# Designing a minibinder against a SET domain methyltransferase

The target, a SET domain-containing protein-lysine N-methyltransferase: MEIKNLSLIYPKVYISKSRFGKGLFAAKNIIKNQVILNFTGKVITFNEVLAKGEQEANALQIDTMEYIDLQEPGVFGNHSCNPNAGIVNSNILIALNDIAQDEEIFYDYSTTMSEKLWTMKCSCGSSICRGVVKDFHYLPTDIKAKYLNQDLRTSNGEMNHEGTKDTKGRGFQRVPA

The starting binder, 73 residues long: QSEEERREEQLAIAREKEVITKNHMKKLEREFKERQKKLGGEDRERDTAAYEAYMAHLRDMVASLQAQIAELQ

Predicted starting complex, target first:
């Protein structure tokens, strides 16, 4: 297989032990708005997601019936209710603030969830921890607005797409307001 | 696309996911029954507990899809 030197392909990150298993960490200082990585993996169907069983949460939705079965290193990106990273254009992880070397990289999983089929208990430790991670729809209004202003919404494959199935930088909710 | 066309598309997707989930549940039930014929003791009890927990999750998914279908109709 080809991916044997992840640091050559993903020079801004490394994988290490985190509080709840493995996590994604900054290999160097990352400046706000820089791209951290692109999420990659095999594109799978809803049926294939269910076949993953308890690991169905490791799939990232990119369209109504299409998911990325996430590969390393992106699969190790953990959740925070107060994230330092976010997802744009469905599969691009960007820094929301400056991230110091060796700092763990987190994104808010609610920005990737639109099916109303999945929840996750959360103990991220943030002062604004929501306790349970639910779909974007259920986020507090001010948090939802903040994320929309930053274009941080990957899930969709519904309204507002122009009927094109372009797989480049879209298939995901861009809420123009 | 009209609002009606968008709604019909969303409805078709939700119905497809419901069918897929229910079929998956039927498959898991058949597999569970076959395993129980061969398991005993603590292995059988652990398998039952795991099966029931995951099926509860899948039932919740179906319930959510049915609610979405009802809203879209």
């Amino acid at each position: 297989m080809e991916i044997k030197n992840l640091s050559l392909i993903y020079p801004k990150v490394y994988i290490s032990k985190s509080r709840f298993g493995k996590g994604l960490f900054a290999a160097k200082n990352i400046i706000k708005n820089q791209v951290i990585l692109n999420f990659t993996g095999k594109v799978i169907t809803f049926n294939e997601v269910l076949a993953k069983g308890e690991q169905e949460a490791n799939a990232l939705q990119i369209d109504t019936m299409e998911y990325i079965d996430l590969q390393e290193p992106g699969v190790f990106g953990n959740h925070s209710c107060n994230p330092n990273a976010g997802i744009v254009n469905s599969n691009i992880l960007i820094a929301l603030n400056d991230i110091a070397q060796d700092e763990e990289i987190f994104y808010d999983y609610s920005t990737t969830m639109s099916e109303k089929l999945w929840t996750m208990k959360c103990s991220c430790g943030s002062s604004i921890c929501r306790g349970v991670v639910k779909d974007f729809h259920y986020l507090p209004t001010d948090i939802k607005a903040k994320y929309l202003n930053q274009d941080l919404r990957t899930s969709n494959g519904e309204m507002n797409h122009e009927g094109t199935k372009d797989t480049k930088g879209r298939g995901f909710q861009r809420v123009p307001a | 696309q009209s609002e009606e066309e968008r709604r019909e598309e969303q409805l078709a997707i939700a119905r497809e996911k419901e069918v897929i989930t229910k079929n998956h549940m039927k498959k898991l039930e058949r597999e569970f029954k076959e395993r129980q014929k061969k398991l005993g003791g603590e292995d059988r009890e652990r398998d039952t507990a795991a099966y029931e927990a995951y099926m509860a999750h899948l039932r919740d998914m179906v319930a959510s899809l049915q609610a979405q279908i009802a809203e879209l109709q």

The site comprises target F46, N47, L50, A51 and E56 in helices, Q61 and Y67 in strands, and G53, T64, M65, E115, K116, L117 and W118 in loops. The binder faces it with two helices. Every structure and outcome here comes from computation, with nothing measured in the laboratory.

Replacements are always in the binder. Each mutant is made from and compared with the baseline, the best design so far.

## Helix 1 and the N-terminus

Is the E16L/H24I mutant a weaker or stronger partner for the target? Much weaker, the prediction says. In helix 1 of the baseline, E16 rests against target M65 and H24 against target L50. Greasier side chains might seem to suit these nonpolar neighbours, but the mutant cannot be placed reliably on the target. Shape or polarity may matter at either position, and the baseline stays.

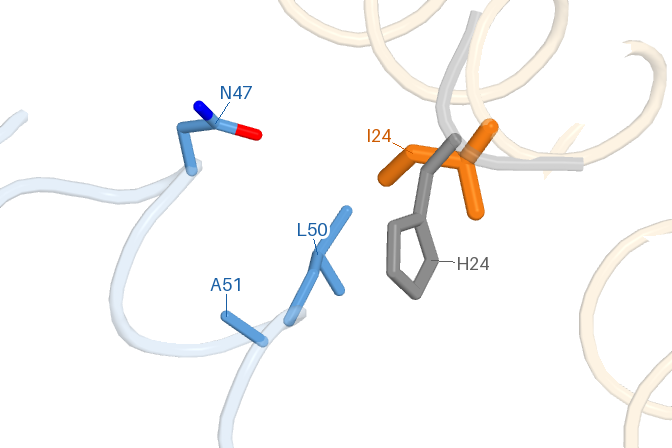
H24I laid onto the earlier design's pose near target N47, L50 and A51, with the old side chain gray, the new one orange and target residues blue. Each close-up shows one of several predicted models, with close polar atoms joined by dashes; some don't hold up in repeat predictions, and the text doesn't count them.

Should S2T with F32R be avoided? No, the pair boosts predicted binding. Position 2, in the N-terminal loop, and position 32, in helix 1, have no consistent contact with the target before or after, so contacts do not explain the gain. Both replacements pass into the new baseline.

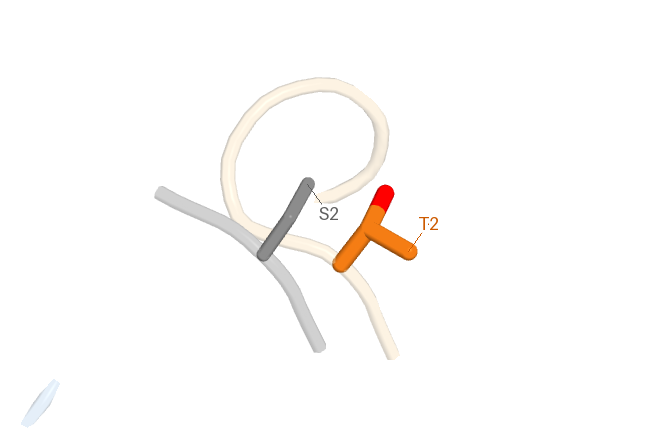
S2T, with no target residue close enough to be drawn.

## Helix 2 and the periphery

How does H57Y with S64D compare with the baseline? It probably underperforms by a wide margin. In helix 2, binder H57 hydrogen-bonds to target E56, and S64 to the backbone of target K116. The tyrosine leans on target W118 instead, while the aspartate only grazes target K116 and L117. Binder E16 also loses its packing on target M65, and binder Y54 its packing on target E56. The aromatic contact seems a poor trade for the polar ones, and the pair is dropped.

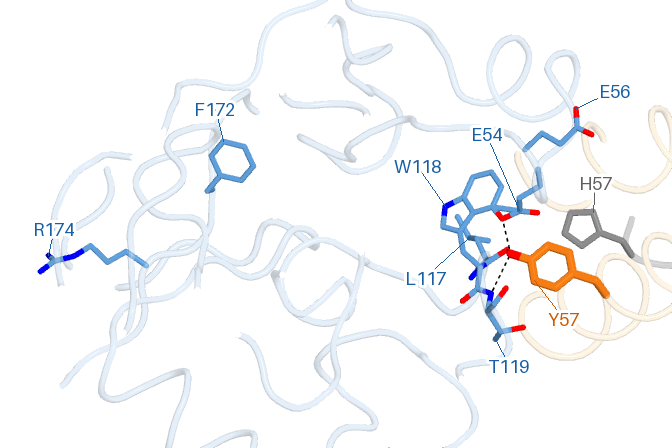
H57Y among target residues including E56, L117 and W118.

Would Q10E with D60S make the binder better? Probably not; it looks far worse in the model. Neither position 10 in helix 1 nor position 60 in helix 2 holds a lasting target contact in either design. Yet the binder shifts, and its K17 loses a hydrogen bond to the backbone of target T64. The effect appears indirect, and the baseline is kept.

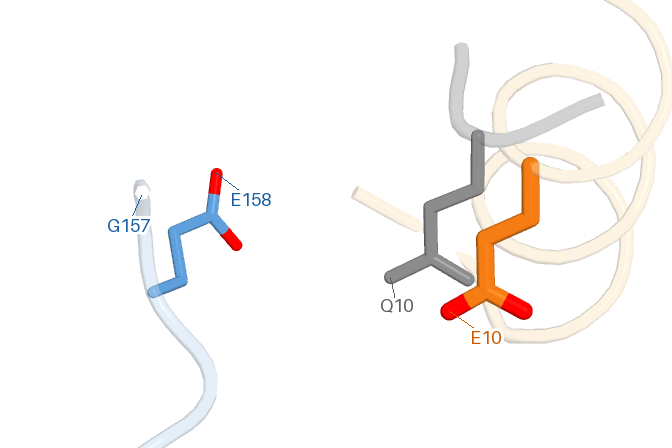
Q10E near target G157 and E158.

## The face toward target F46 and L50

Is the T21S/M61D mutant a weaker or stronger partner? Far weaker, as modelled. Binder T21 in helix 1 touches target L50, and binder M61 in helix 2 lies against target L50 and L117. The mutant finds no dependable binding position and is discarded. Burying a charged aspartate among leucines is a plausible cause, although serine also removes a methyl group from this patch.

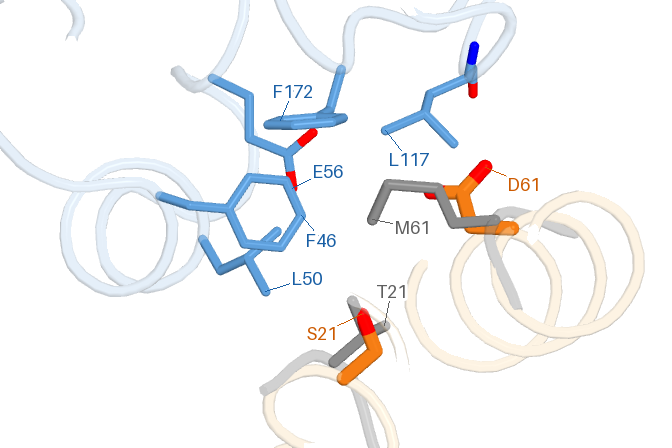
M61D and T21S laid onto the earlier design's pose, near target residues including F46, L50 and L117.

Should E9K with Q10E be avoided? Not necessarily; the pair is predicted to be neutral. Both helix 1 positions remain without stable target contacts. The binder shifts, adding packing of its I13 on target M65 and its M61 on target F46, but the baseline is not displaced. Q10E is tolerated here, so the earlier loss may stem from D60S, or E9K may offset the added negative charge.

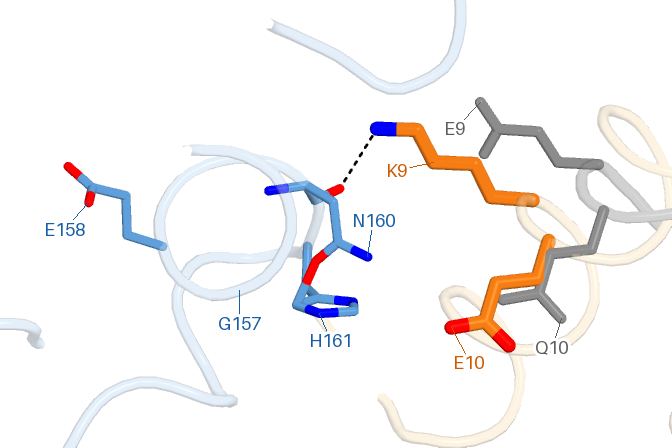
Q10E and E9K near target G157, E158, N160 and H161.

How does E3K with K17A measure up to the baseline? It is expected to fall far short. Binder E3 has no regular target contact, but K17, also in helix 1, packs against target F46 and M65, hydrogen-bonds to the backbone of target T64 and forms a salt bridge with target E115. Lysine suits this spot because it carries a charge at the end of a nonpolar stem. Alanine offers neither reach nor charge, the likelier reason that this mutant has no trustworthy pose. It is set aside.

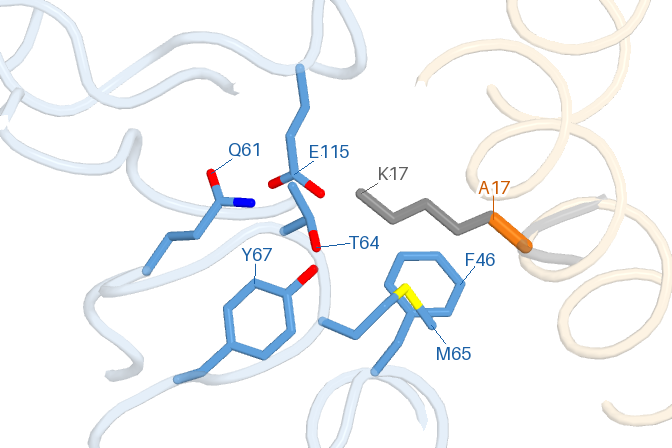
K17A laid onto the earlier design's pose, near target residues including F46, T64, M65 and E115.

## Around target E56 and L117

Would Y54R with H57R improve the binder? Probably, yes, with a large predicted gain. In helix 2, binder Y54 and H57 both hydrogen-bond to target E56, and as arginines both form salt bridges with it. R54 keeps the tyrosine's packing on target G53 and its hydrogen bond to the backbone of target L50, while R57 adds one to the backbone of target L117. Binder H24 also gains packing on target A51, and binder M61 on target F46.

Arginine's long, positively charged side chain can serve a carboxylate and a backbone carbonyl at once, which probably explains the fit. The credit belongs to the pair, and both enter the baseline.

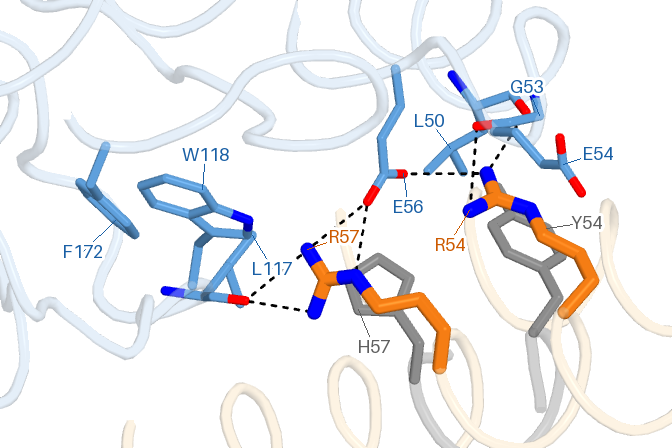
Y54R and H57R among target residues including L50, G53, E56 and L117.

Is the R57W/M61L mutant a weaker or stronger partner? Weaker, the model suggests. Tryptophan at binder position 57 packs on target W118, giving up the salt bridge to target E56 and the bond to the target L117 backbone. Leucine at 61 contacts target L117 and W118, whereas methionine lies on F46 and L50. Binder S64 and Q68 also lose their hold on target K116. Once again, a ring against W118 seems not to repay the lost polar contacts, and neither replacement is kept.

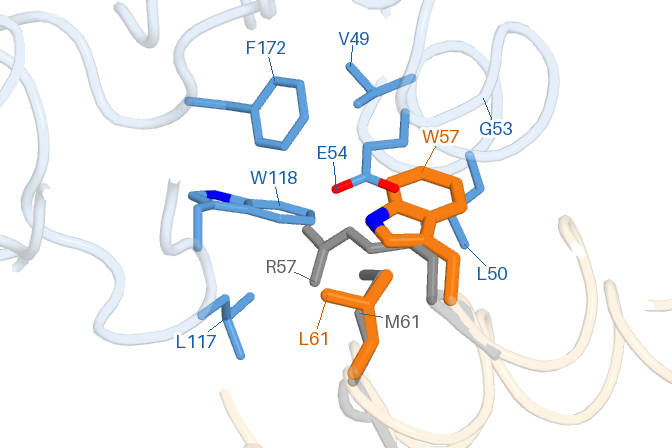
R57W and M61L among target residues including L50, L117 and W118.

Should T48D with M61I be avoided? Not necessarily; computed binding hardly changes. Position 48 in helix 2 makes no sustained target contact as either residue. Isoleucine at 61 trades target F46 and L50 for L117, and binder S64 and Q68 again let go of target K116. Those contacts therefore look dispensable, which points toward R57W in the previous loss without proving it responsible. The baseline stands.

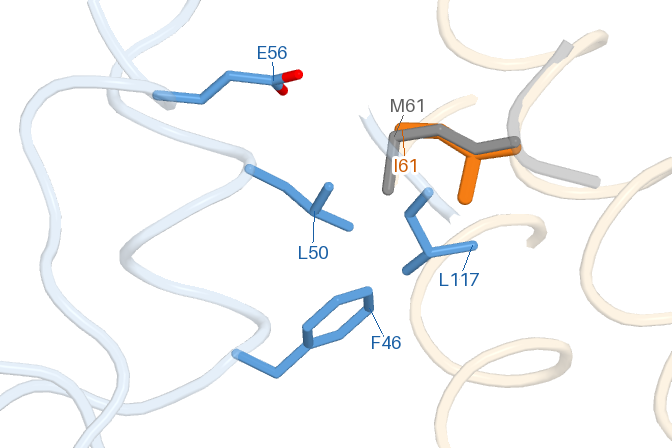
M61I near target F46, L50, E56 and L117.

How does L11M with R54Q fare against the baseline? It is predicted to do far worse. Position 11 in helix 1 has no persistent target contact either way. Glutamine at binder position 54 merely brushes target L50 and G53, losing arginine's backbone hydrogen bond and its salt bridge to target E56. Binder R57 also loses its bond to the target L117 backbone. A shorter, neutral side chain seems unable to hold this edge together, and the baseline is retained.

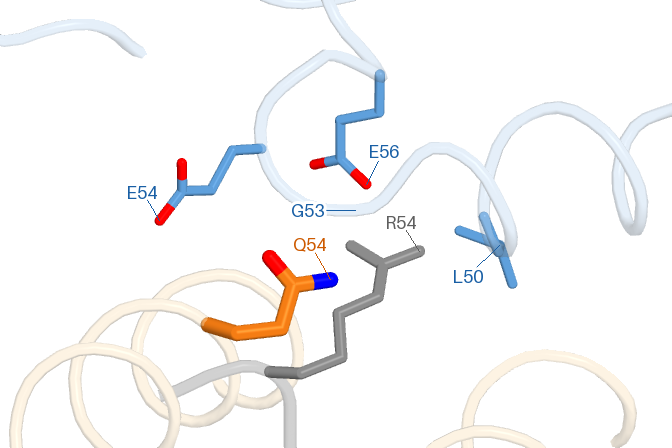
R54Q near target L50, G53, E54 and E56.

Would K17F with R54L make the binder better? Probably not; the prediction is much worse, with no credible docked arrangement. The replacements remove the positive charges that pair with target E115 and E56, and neither new side chain can hydrogen-bond to the backbone of target T64 or L50. Either loss might be enough, and both replacements are left behind.

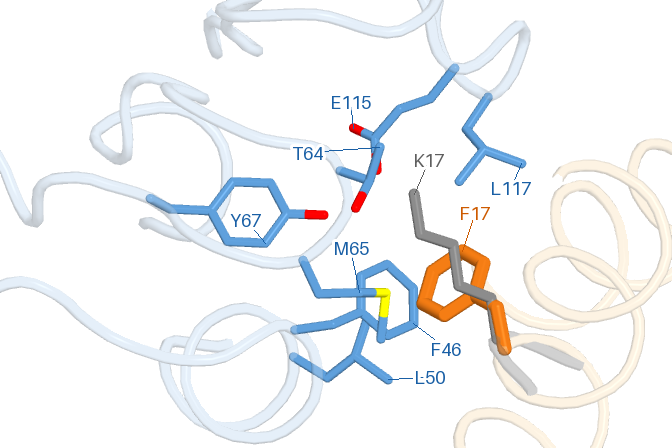
K17F laid onto the earlier design's pose, near target residues including F46, T64, M65 and E115.

## Beside target F46, N47 and L50

Is the R6D/I20Q mutant a weaker or stronger partner? Apparently neither, by the prediction. In helix 1, R6 has no firm target contact in the baseline, and aspartate only skims target K165. Glutamine at 20 preserves isoleucine's packing on target F46 and N47 and adds a hydrogen bond to N47. That bond may only repay the cost of taking a polar group out of water. The baseline is unchanged.

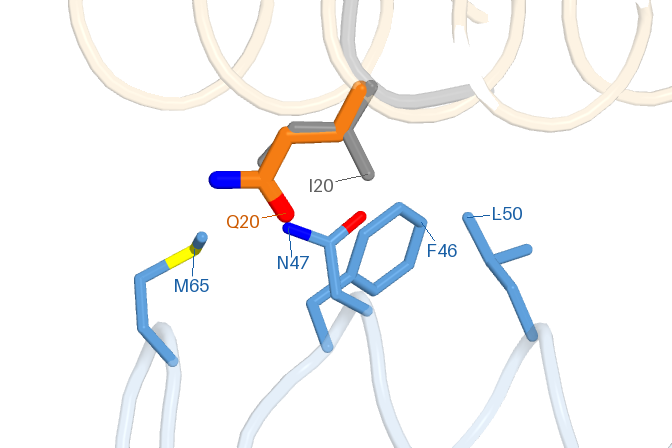
I20Q near target F46, N47, L50 and M65.

Should R6D with T21V be avoided? Not necessarily; it is neutral in the model. Binder D6 makes no stable target contact. Valine at 21, similar to threonine in shape but nonpolar, keeps the contact with target L50 and adds F46, while binder M61 loses F46. One contact may simply substitute for the other, and the baseline remains.

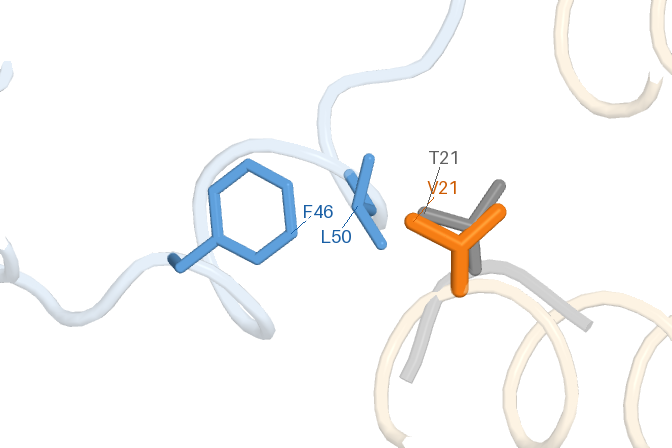
T21V beside target F46 and L50.

How does T21V with M61G compare with the baseline? It probably underperforms badly. Binder V21 now packs on target F46 in place of L50. Glycine at 61 gives up methionine's packing on both and scarcely reaches target L117. Binder H24 loses target A51, and binder R57 loses both its salt bridge to target E56 and its bond to the L117 backbone. Since T21V is tolerated alongside R6D, glycine is the likely cause: it leaves a gap and tends to loosen helices. The mutant is not kept.

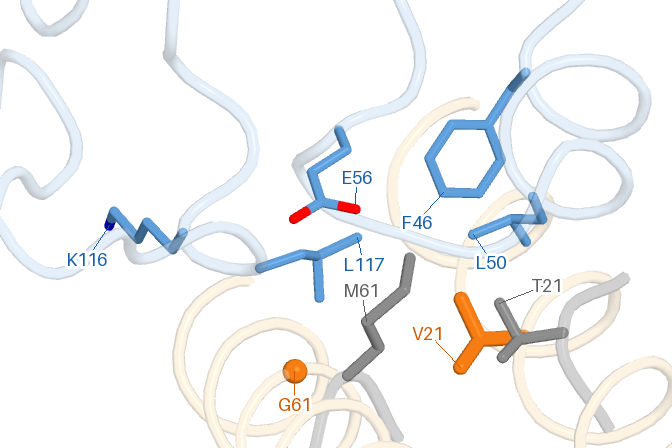
M61G and T21V among target residues including F46, L50, E56 and L117.

## What the target wants from a binder

The best design carries S2T, F32R, Y54R and H57R, and is predicted to bind far better than the start.

Its sequence: QTEEERREEQLAIAREKEVITKNHMKKLERERKERQKKLGGEDRERDTAAYEARMARLRDMVASLQAQIAELQ

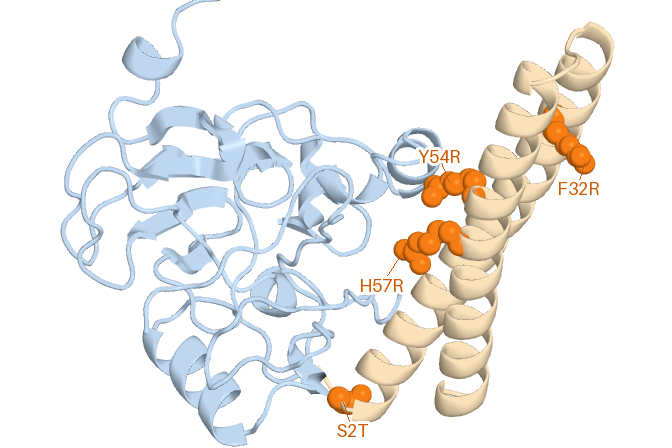
The whole final complex, with the target pale blue, the binder pale orange and the side chains that differ from the start as orange spheres.

The predictions favor a nonpolar centre flanked by long, positively charged side chains. On one side, arginines at binder positions 54 and 57 pair with target E56 and bond to the backbone of target L50 and L117. On the other, binder K17 pairs with target E115, bonds to the target T64 backbone and lies across target F46 and M65.

Between them, binder position 61 appears to need nonpolar bulk, such as methionine or isoleucine, against the patch formed by target F46, L50 and L117. Threonine or valine serves at binder position 21, and isoleucine or glutamine at 20. Binder E16 and H24 are best left in place, since changing them together is predicted to be very costly. Binder I13, S64, L65 and Q68 complete the interface along the target's loops.

The predictions argue against removing the charge at binder positions 17 or 54, putting a large aromatic at 57, or placing aspartate or glycine at 61. Every mutant changes two residues, so these single-position preferences are inferences, and even replacements away from the interface can alter predicted binding.